# Fitting a Helical Minibinder to MobC

The site considered here on MobC, a plasmid mobilization relaxosome protein from Lactobacillales, posed a problem of extended contact. Its helices displayed a long strip of aliphatic and aromatic side chains, interspersed with amides and charges. A binder had to cover the nonpolar surface while leaving the polar groups with partners or with access to water.

Target sequence: MKKKLHRNKPLFIYVTEEEKKKILNNMKRANAKTITNYVRELALNEGEIIIYNFSELKDSLSETGKYVYELNKIGNNVNQIAKKVNESDVVATEDVQYLLSQVEQMKSNYETTFNLLLKELNRVMRSN

The starting design, a 64-residue minibinder with two helices: PSLEELDELFKKAFDDAEAELEAIKNADNGDSEQTKKKKIIKTIRNFVKTMHKLFHQIIAVLMS

Folding the sequences together gives this model.
């Protein structure tokens, strides 16, 4: 396989005239160049949501993504420590202290990150 | 669920994990220090799984 992406699988979506007008209007607001690129980018941006007219909400979602990434790292470390304990039947005190410190860090980061997300989402939902 | 309901579930998950960790540390039921440490690791593992579930629910709300 070459390093270039091969976009040769079609998707067909039937919409009403009113839905088409709304999609085109949303595309203009997003400053997107083509309908195909706009729809594909919107549908494929897992964990990142492009919401009309709200750059601050995008920043809050990026912070949420960072939090999930850190949570995944803690989960991997917990699993590695659990395997180590299963193999040795001994739990190192420093491993427990590390995991406890990560839980406290996640609590502090949660309060900062989620409060920003809620504040921005409540603002957006009330404006709509 | 609403974002406010999810926030309450997150706060409950933190509070429940902290309470369980304190109960393990303070238990007077004959558990060895090694047994307590194993219970702490299991509690943290379950906490992380709960947090993943709740964050996936946030993403689902945002994409709806």

All structures and outcomes were computed from modelled interfaces, and none was measured. Each step mutated the working design, meaning the best variant up to that point, and was compared with it.

## 1. D7L and M63W

Binder D7, in helix 1, hydrogen-bonded to target Y110 and lay against F114 and L118, while binder M63, at the end of helix 2, touched target I49. Replacing them with leucine and tryptophan gave a variant that came out behind in the prediction. Neither new side chain found a steady contact, the binder shifted, and its I41 and I44 lost some packing. The missing hydrogen bond may have contributed, but the two mutations could not be separated.

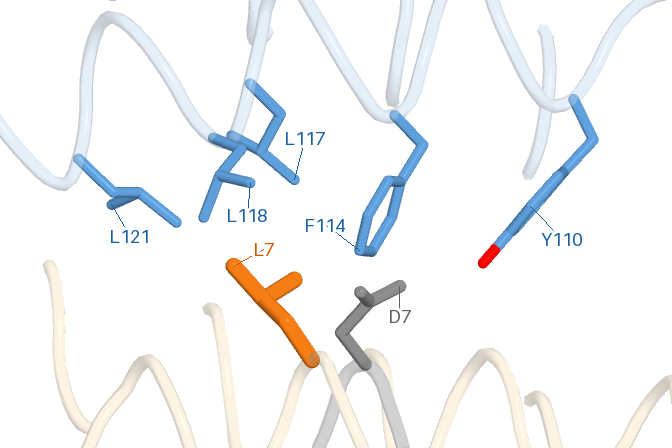
D7L is shown with the old side chain in gray, the new one in orange, and target Y110, F114, L117, L118 and L121 in blue. These views use one predicted model apiece and draw its polar contacts as dashes; the description keeps to bonds found in a majority of the models.

## 2. D7F

Binder D7, the partner of target Y110, was next changed alone to phenylalanine. The variant came out far behind. The binder adopted a different pose, with F7 against target L99, Q102 and M106. Both nonpolar replacements had now accompanied a displaced binder, suggesting that the aspartate's hydrogen bond helped to align helix 1.

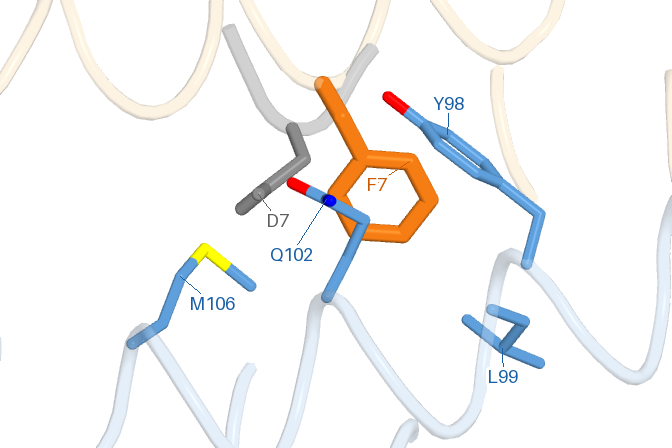
D7F is shown near target Y98, L99, Q102 and M106, with the old binder laid onto the new pose.

## 3. L3Y and K37Y

Tyrosine replaced both binder L3, which touched target L118 and L121, and binder K37, which lay along target V91, T93 and V96 and hydrogen-bonded to T93. The prediction placed the pair about level with the working design, and it was not kept. Binder Y3 met target L118, K119 and N122, with a backbone hydrogen bond to N122. Binder Y37 kept the lysine's neighbors but lost its hydrogen bond, so gains and losses may have cancelled.

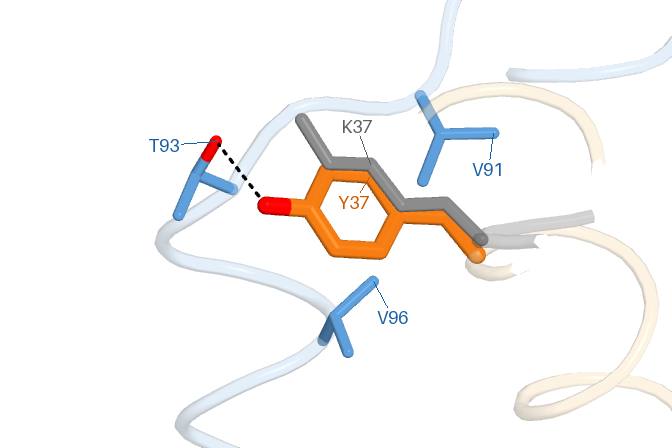
K37Y is shown beside target V91, T93 and V96.

## 4. E18W

Binder E18 formed a salt bridge with target K107 but also sat near the negative charge of target E104. With tryptophan in its place, the design came out behind. The indole contacted target V103, E104 and K107. The ion pair was probably worth more than the added packing and the relief of repulsion together.

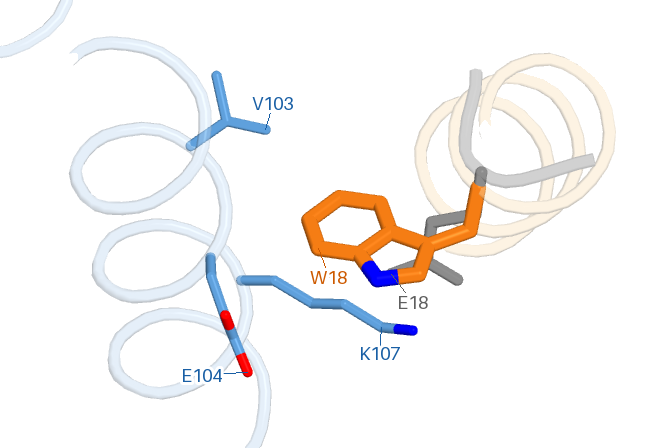
E18W is shown with target V103, E104 and K107.

## 5. F55M

Binder F55, in helix 2, rested against target T64, Y67 and V68. Its mutation to methionine came out ahead in the prediction and entered the working design. M55 retained target Y67 and V68, while binder I59 took over the contact with T64. A flexible side chain may have let this end of the helix settle more easily than a rigid ring did.

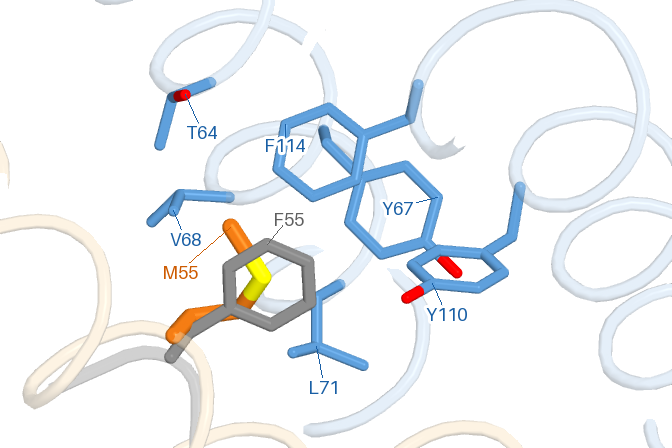
F55M is shown among target T64, Y67, V68, L71, Y110 and F114.

## 6. E4M and L21F

Binder E4, which had no steady target contact, became methionine, and binder L21, which touched target L100, became phenylalanine. This variant came out ahead, and both mutations were carried forward. M4 reached target N122 and F21 stayed on target L100, although binder E18 lost its packing against K107. Either larger nonpolar surface could have improved burial, and neither mutation was tested alone.

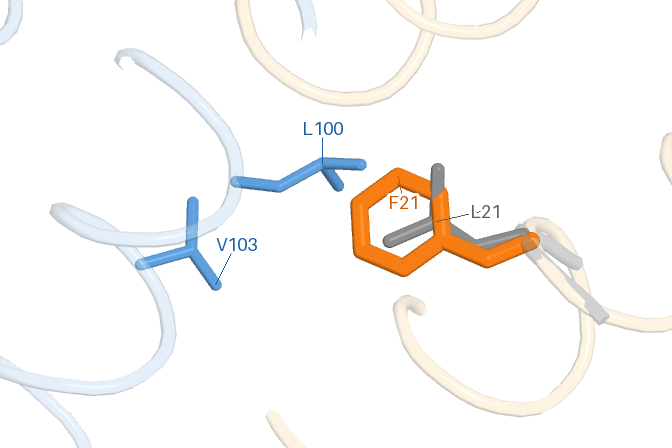
L21F is shown beside target L100 and V103.

## 7. F14K and K37H

Lysine replaced binder F14, which sat against target M106, K107 and Y110, and histidine replaced binder K37, the hydrogen-bond donor to target T93. The prediction put the result far behind. The binder docked differently, with K14 at target T112 and T113 and H37 at target V124 and S127. A positive charge was plausibly unwelcome in a largely nonpolar patch beside target K107, though the histidine may also have contributed.

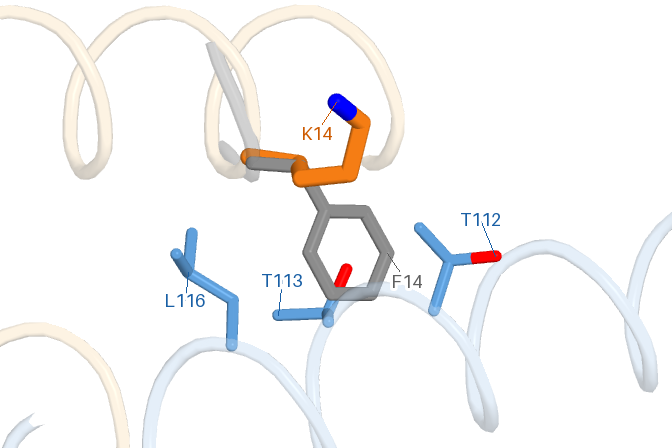
F14K is shown near target T112, T113 and L116, with the old binder laid onto the new pose.

## 8. F14L and K37L

The same binder residues, F14 on the target's M106 patch and K37 beside its T93, both became leucine. Again the variant came out far behind. L14 kept target K107 and Y110 but no longer reached M106, while L37 kept the lysine's packing partners without the hydrogen bond. Binder M51 also lost target Y67. Nonpolar character was apparently not enough to replace the ring's reach, the lysine's amine, or both.

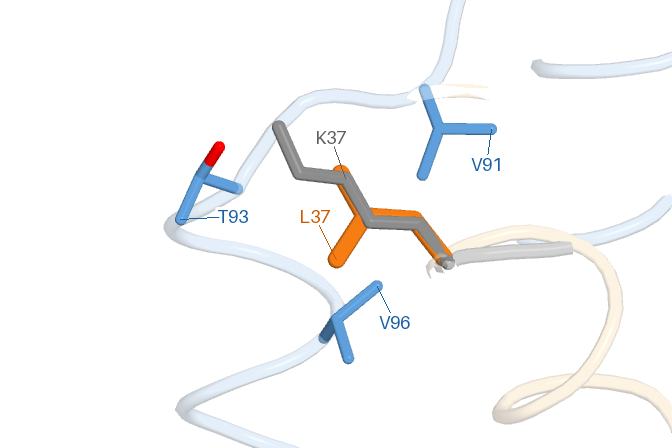
K37L is shown with target V91, T93 and V96.

## 9. F10V and K11I

Binder F10, which touched target Y110, became valine, and binder K11, near the like charge of target K119, became isoleucine. The pair finished about even with the working design and was set aside. V10 still contacted target Y110, whereas I11 only grazed Y110 and N115. Removing the charge brought no evident benefit, perhaps because water already screened the two lysines.

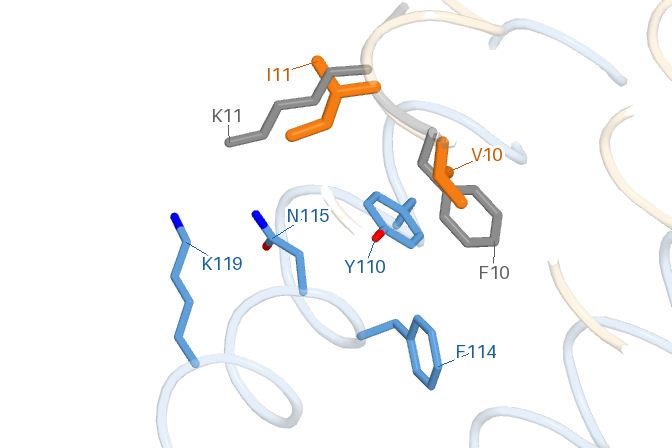
F10V and K11I are shown with target Y110, F114, N115 and K119.

## 10. F14G and I41F

Glycine removed the binder's F14 ring from target M106, K107 and Y110, while phenylalanine replaced binder I41 against target V91 and V96. In the prediction this design fell far behind. The binder shifted, leaving G14 scarcely in contact with target T113 and F41 against target F54 and L57. Glycine can leave a cavity and destabilize a helix, and the new ring may not have fitted the isoleucine's space. Either effect could explain the displacement.

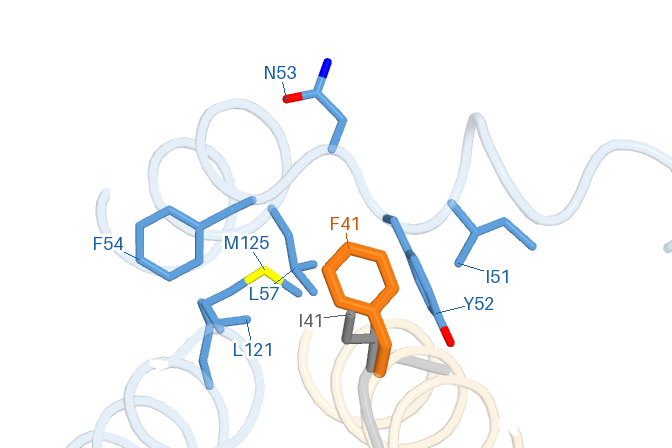
I41F is shown near target residues including F54, L57, L121 and M125, with the old binder laid onto the new pose.

## 11. K37F and I44F

Phenylalanine replaced both binder K37, bonded to target T93, and binder I44, seated among target V78, L99, L100 and V103. The variant came out far behind. Both rings reached new partners, including target I81, V85 and D95 for F37 and target I74 and Q102 for F44. However, the T93 hydrogen bond disappeared, and binder I41 lost target V96. The added bulk probably disturbed the fit, even though it touched more of the target.

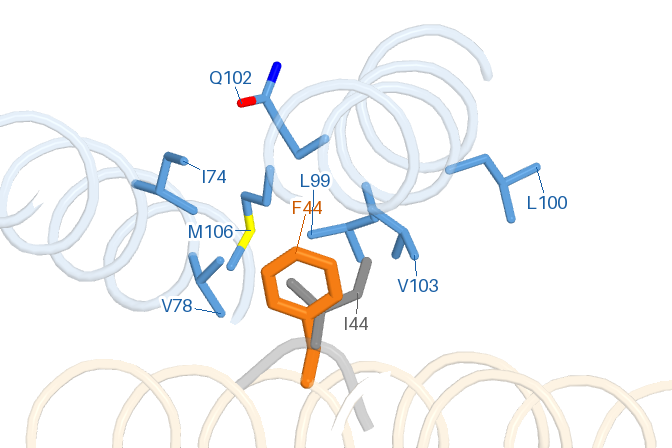
I44F is shown among target I74, V78, L99, L100, Q102, V103 and M106.

## 12. F10V

Binder F10, the neighbor of target Y110, was changed to valine alone. The outcome was essentially a tie, so the working design kept its phenylalanine. Valine preserved the Y110 contact, while binder L3 and D7 gained target F114 and binder M4 lost target N122. The aromatic ring appeared dispensable here.

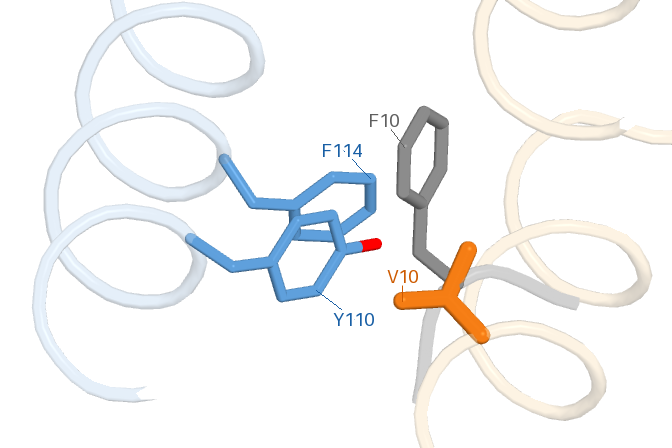
F10V is shown beside target Y110 and F114.

## 13. I58W and I59Q

Binder I58, against target F114 and L118, became tryptophan, and binder I59, against target T64, became glutamine. Together they came out behind in the prediction. W58 spread across target T64, Y110, F114 and L117, but Q59 made only a glancing contact with target V68. Crowding by the indole or the loss of nonpolar packing at position 59 could have been responsible.

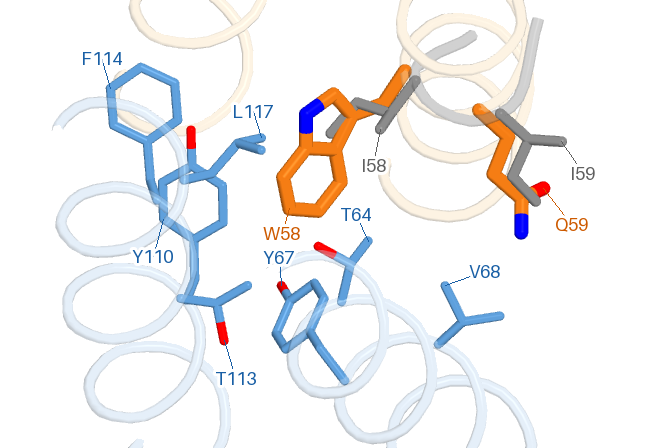
I58W and I59Q are shown with target T64, Y67, V68, Y110, T113, F114 and L117.

## 14. F10V and F47L

Binder F10, on target Y110, again became valine, and binder F47, on target V103, became leucine. The combination came out ahead and became the working design. V10 kept Y110, and L47 touched both target V103 and M106. Binder F14 gained target V103 while losing Y110, and binder M4 moved from target N122 to F114. Since F10V alone had made little difference, the gain probably came from F47L or from the pairing. The smaller leucine may have allowed closer packing around V103.

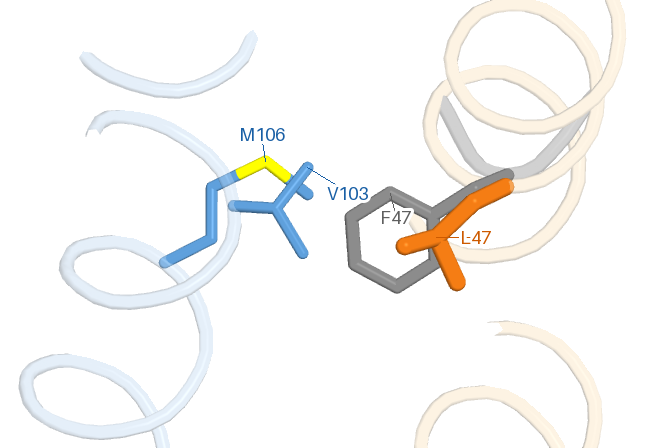
F47L is shown beside target V103 and M106.

## 15. K37V and I41V

Valine replaced binder K37, which spanned target V91, T93 and V96, and binder I41, which now touched only V96. The shortened pair came out behind. V37 retained only target V91, and V41 instead met target V78, A82 and L99. Binder K38 lost its salt bridge to target D89, and binder Q34 moved its hydrogen bond from the backbone of target V91 to that of D89. The cost plausibly lay in disrupting the polar contacts around this target loop.

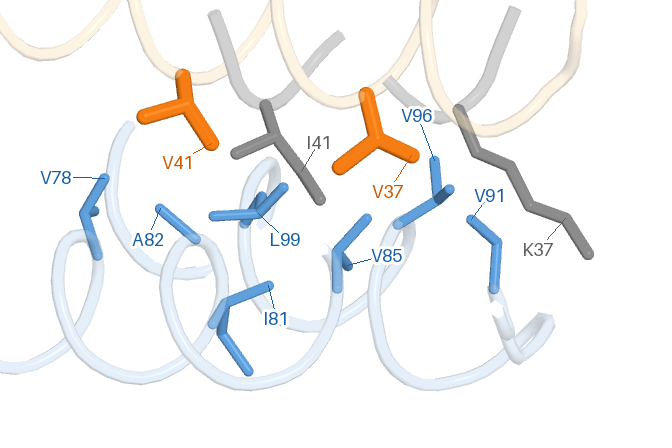
I41V and K37V are shown with target V78, I81, A82, V85, V91, V96 and L99.

## 16. F21I and T35E

Binder F21, on target L100, became isoleucine, and binder T35, without a steady partner, became glutamate. The prediction hardly distinguished this variant from the working design, which was retained. I21 still touched L100 and E35 found no lasting contact, while binder I40 lost target V96 and L100 and binder I59 gained target L61. Position 21 seemed to accept more than one nonpolar shape.

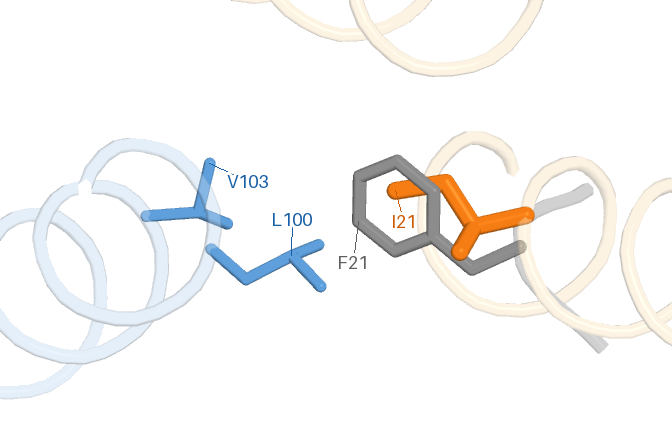
F21I is shown with target L100 and V103.

## 17. H52L

Binder H52 lay against target L71 and N72 and hydrogen-bonded to the latter. Its mutation to leucine came out about level and was not adopted. L52 kept only the L71 contact. The hydrogen bond may have added little, since an exposed amide can bond to water instead.

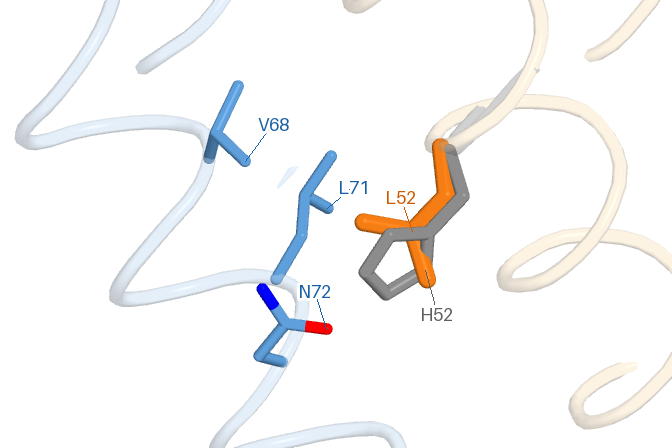
H52L is shown beside target V68, L71 and N72.

## The resulting design and what MobC favored

The best design overall came from step 14 and carried E4M, F10V, L21F, F47L and F55M. It came out far ahead of the start in the prediction, and its interface was modelled with confidence.

Final sequence: PSLMELDELVKKAFDDAEAEFEAIKNADNGDSEQTKKKKIIKTIRNLVKTMHKLMHQIIAVLMS

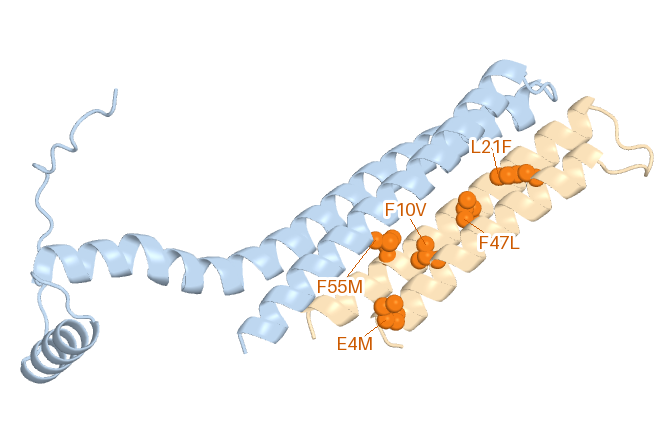
The whole final complex is shown with the target in pale blue, the binder in pale orange, and side chains that differ from the start as orange spheres.

The predictions favored a long nonpolar face made mostly of medium-sized side chains. On binder helix 2, I40, I41, I44 and L47 covered the target from V96 to M106, while V48, M51, M55, I59 and L62 followed it from L71 to L61. On helix 1, L3 and M4 met target F114, and a nonpolar residue at position 21 covered target L100. Phenylalanine appeared preferable at binder position 14, although every replacement there came with a second mutation. Positions 10 and 52 were more tolerant.

The predictions also favored keeping particular polar pairs: binder D7 with target Y110, binder E18 with target K107, and probably binder Q34, K37 and K38 with the target stretch from D89 to T93. Tyrosine was tolerated at position 37 alongside L3Y, so the lysine's hydrogen bond did not appear indispensable. The changes to avoid were nonpolar replacements at binder positions 7 and 18 and, on the less certain evidence of paired mutations, bulky rings at 41, 44 and 58. In these models, touching more of the target was no guarantee of coming out ahead, and leucine at 47 and methionine at 55 appeared to fit better than the larger phenylalanines they replaced.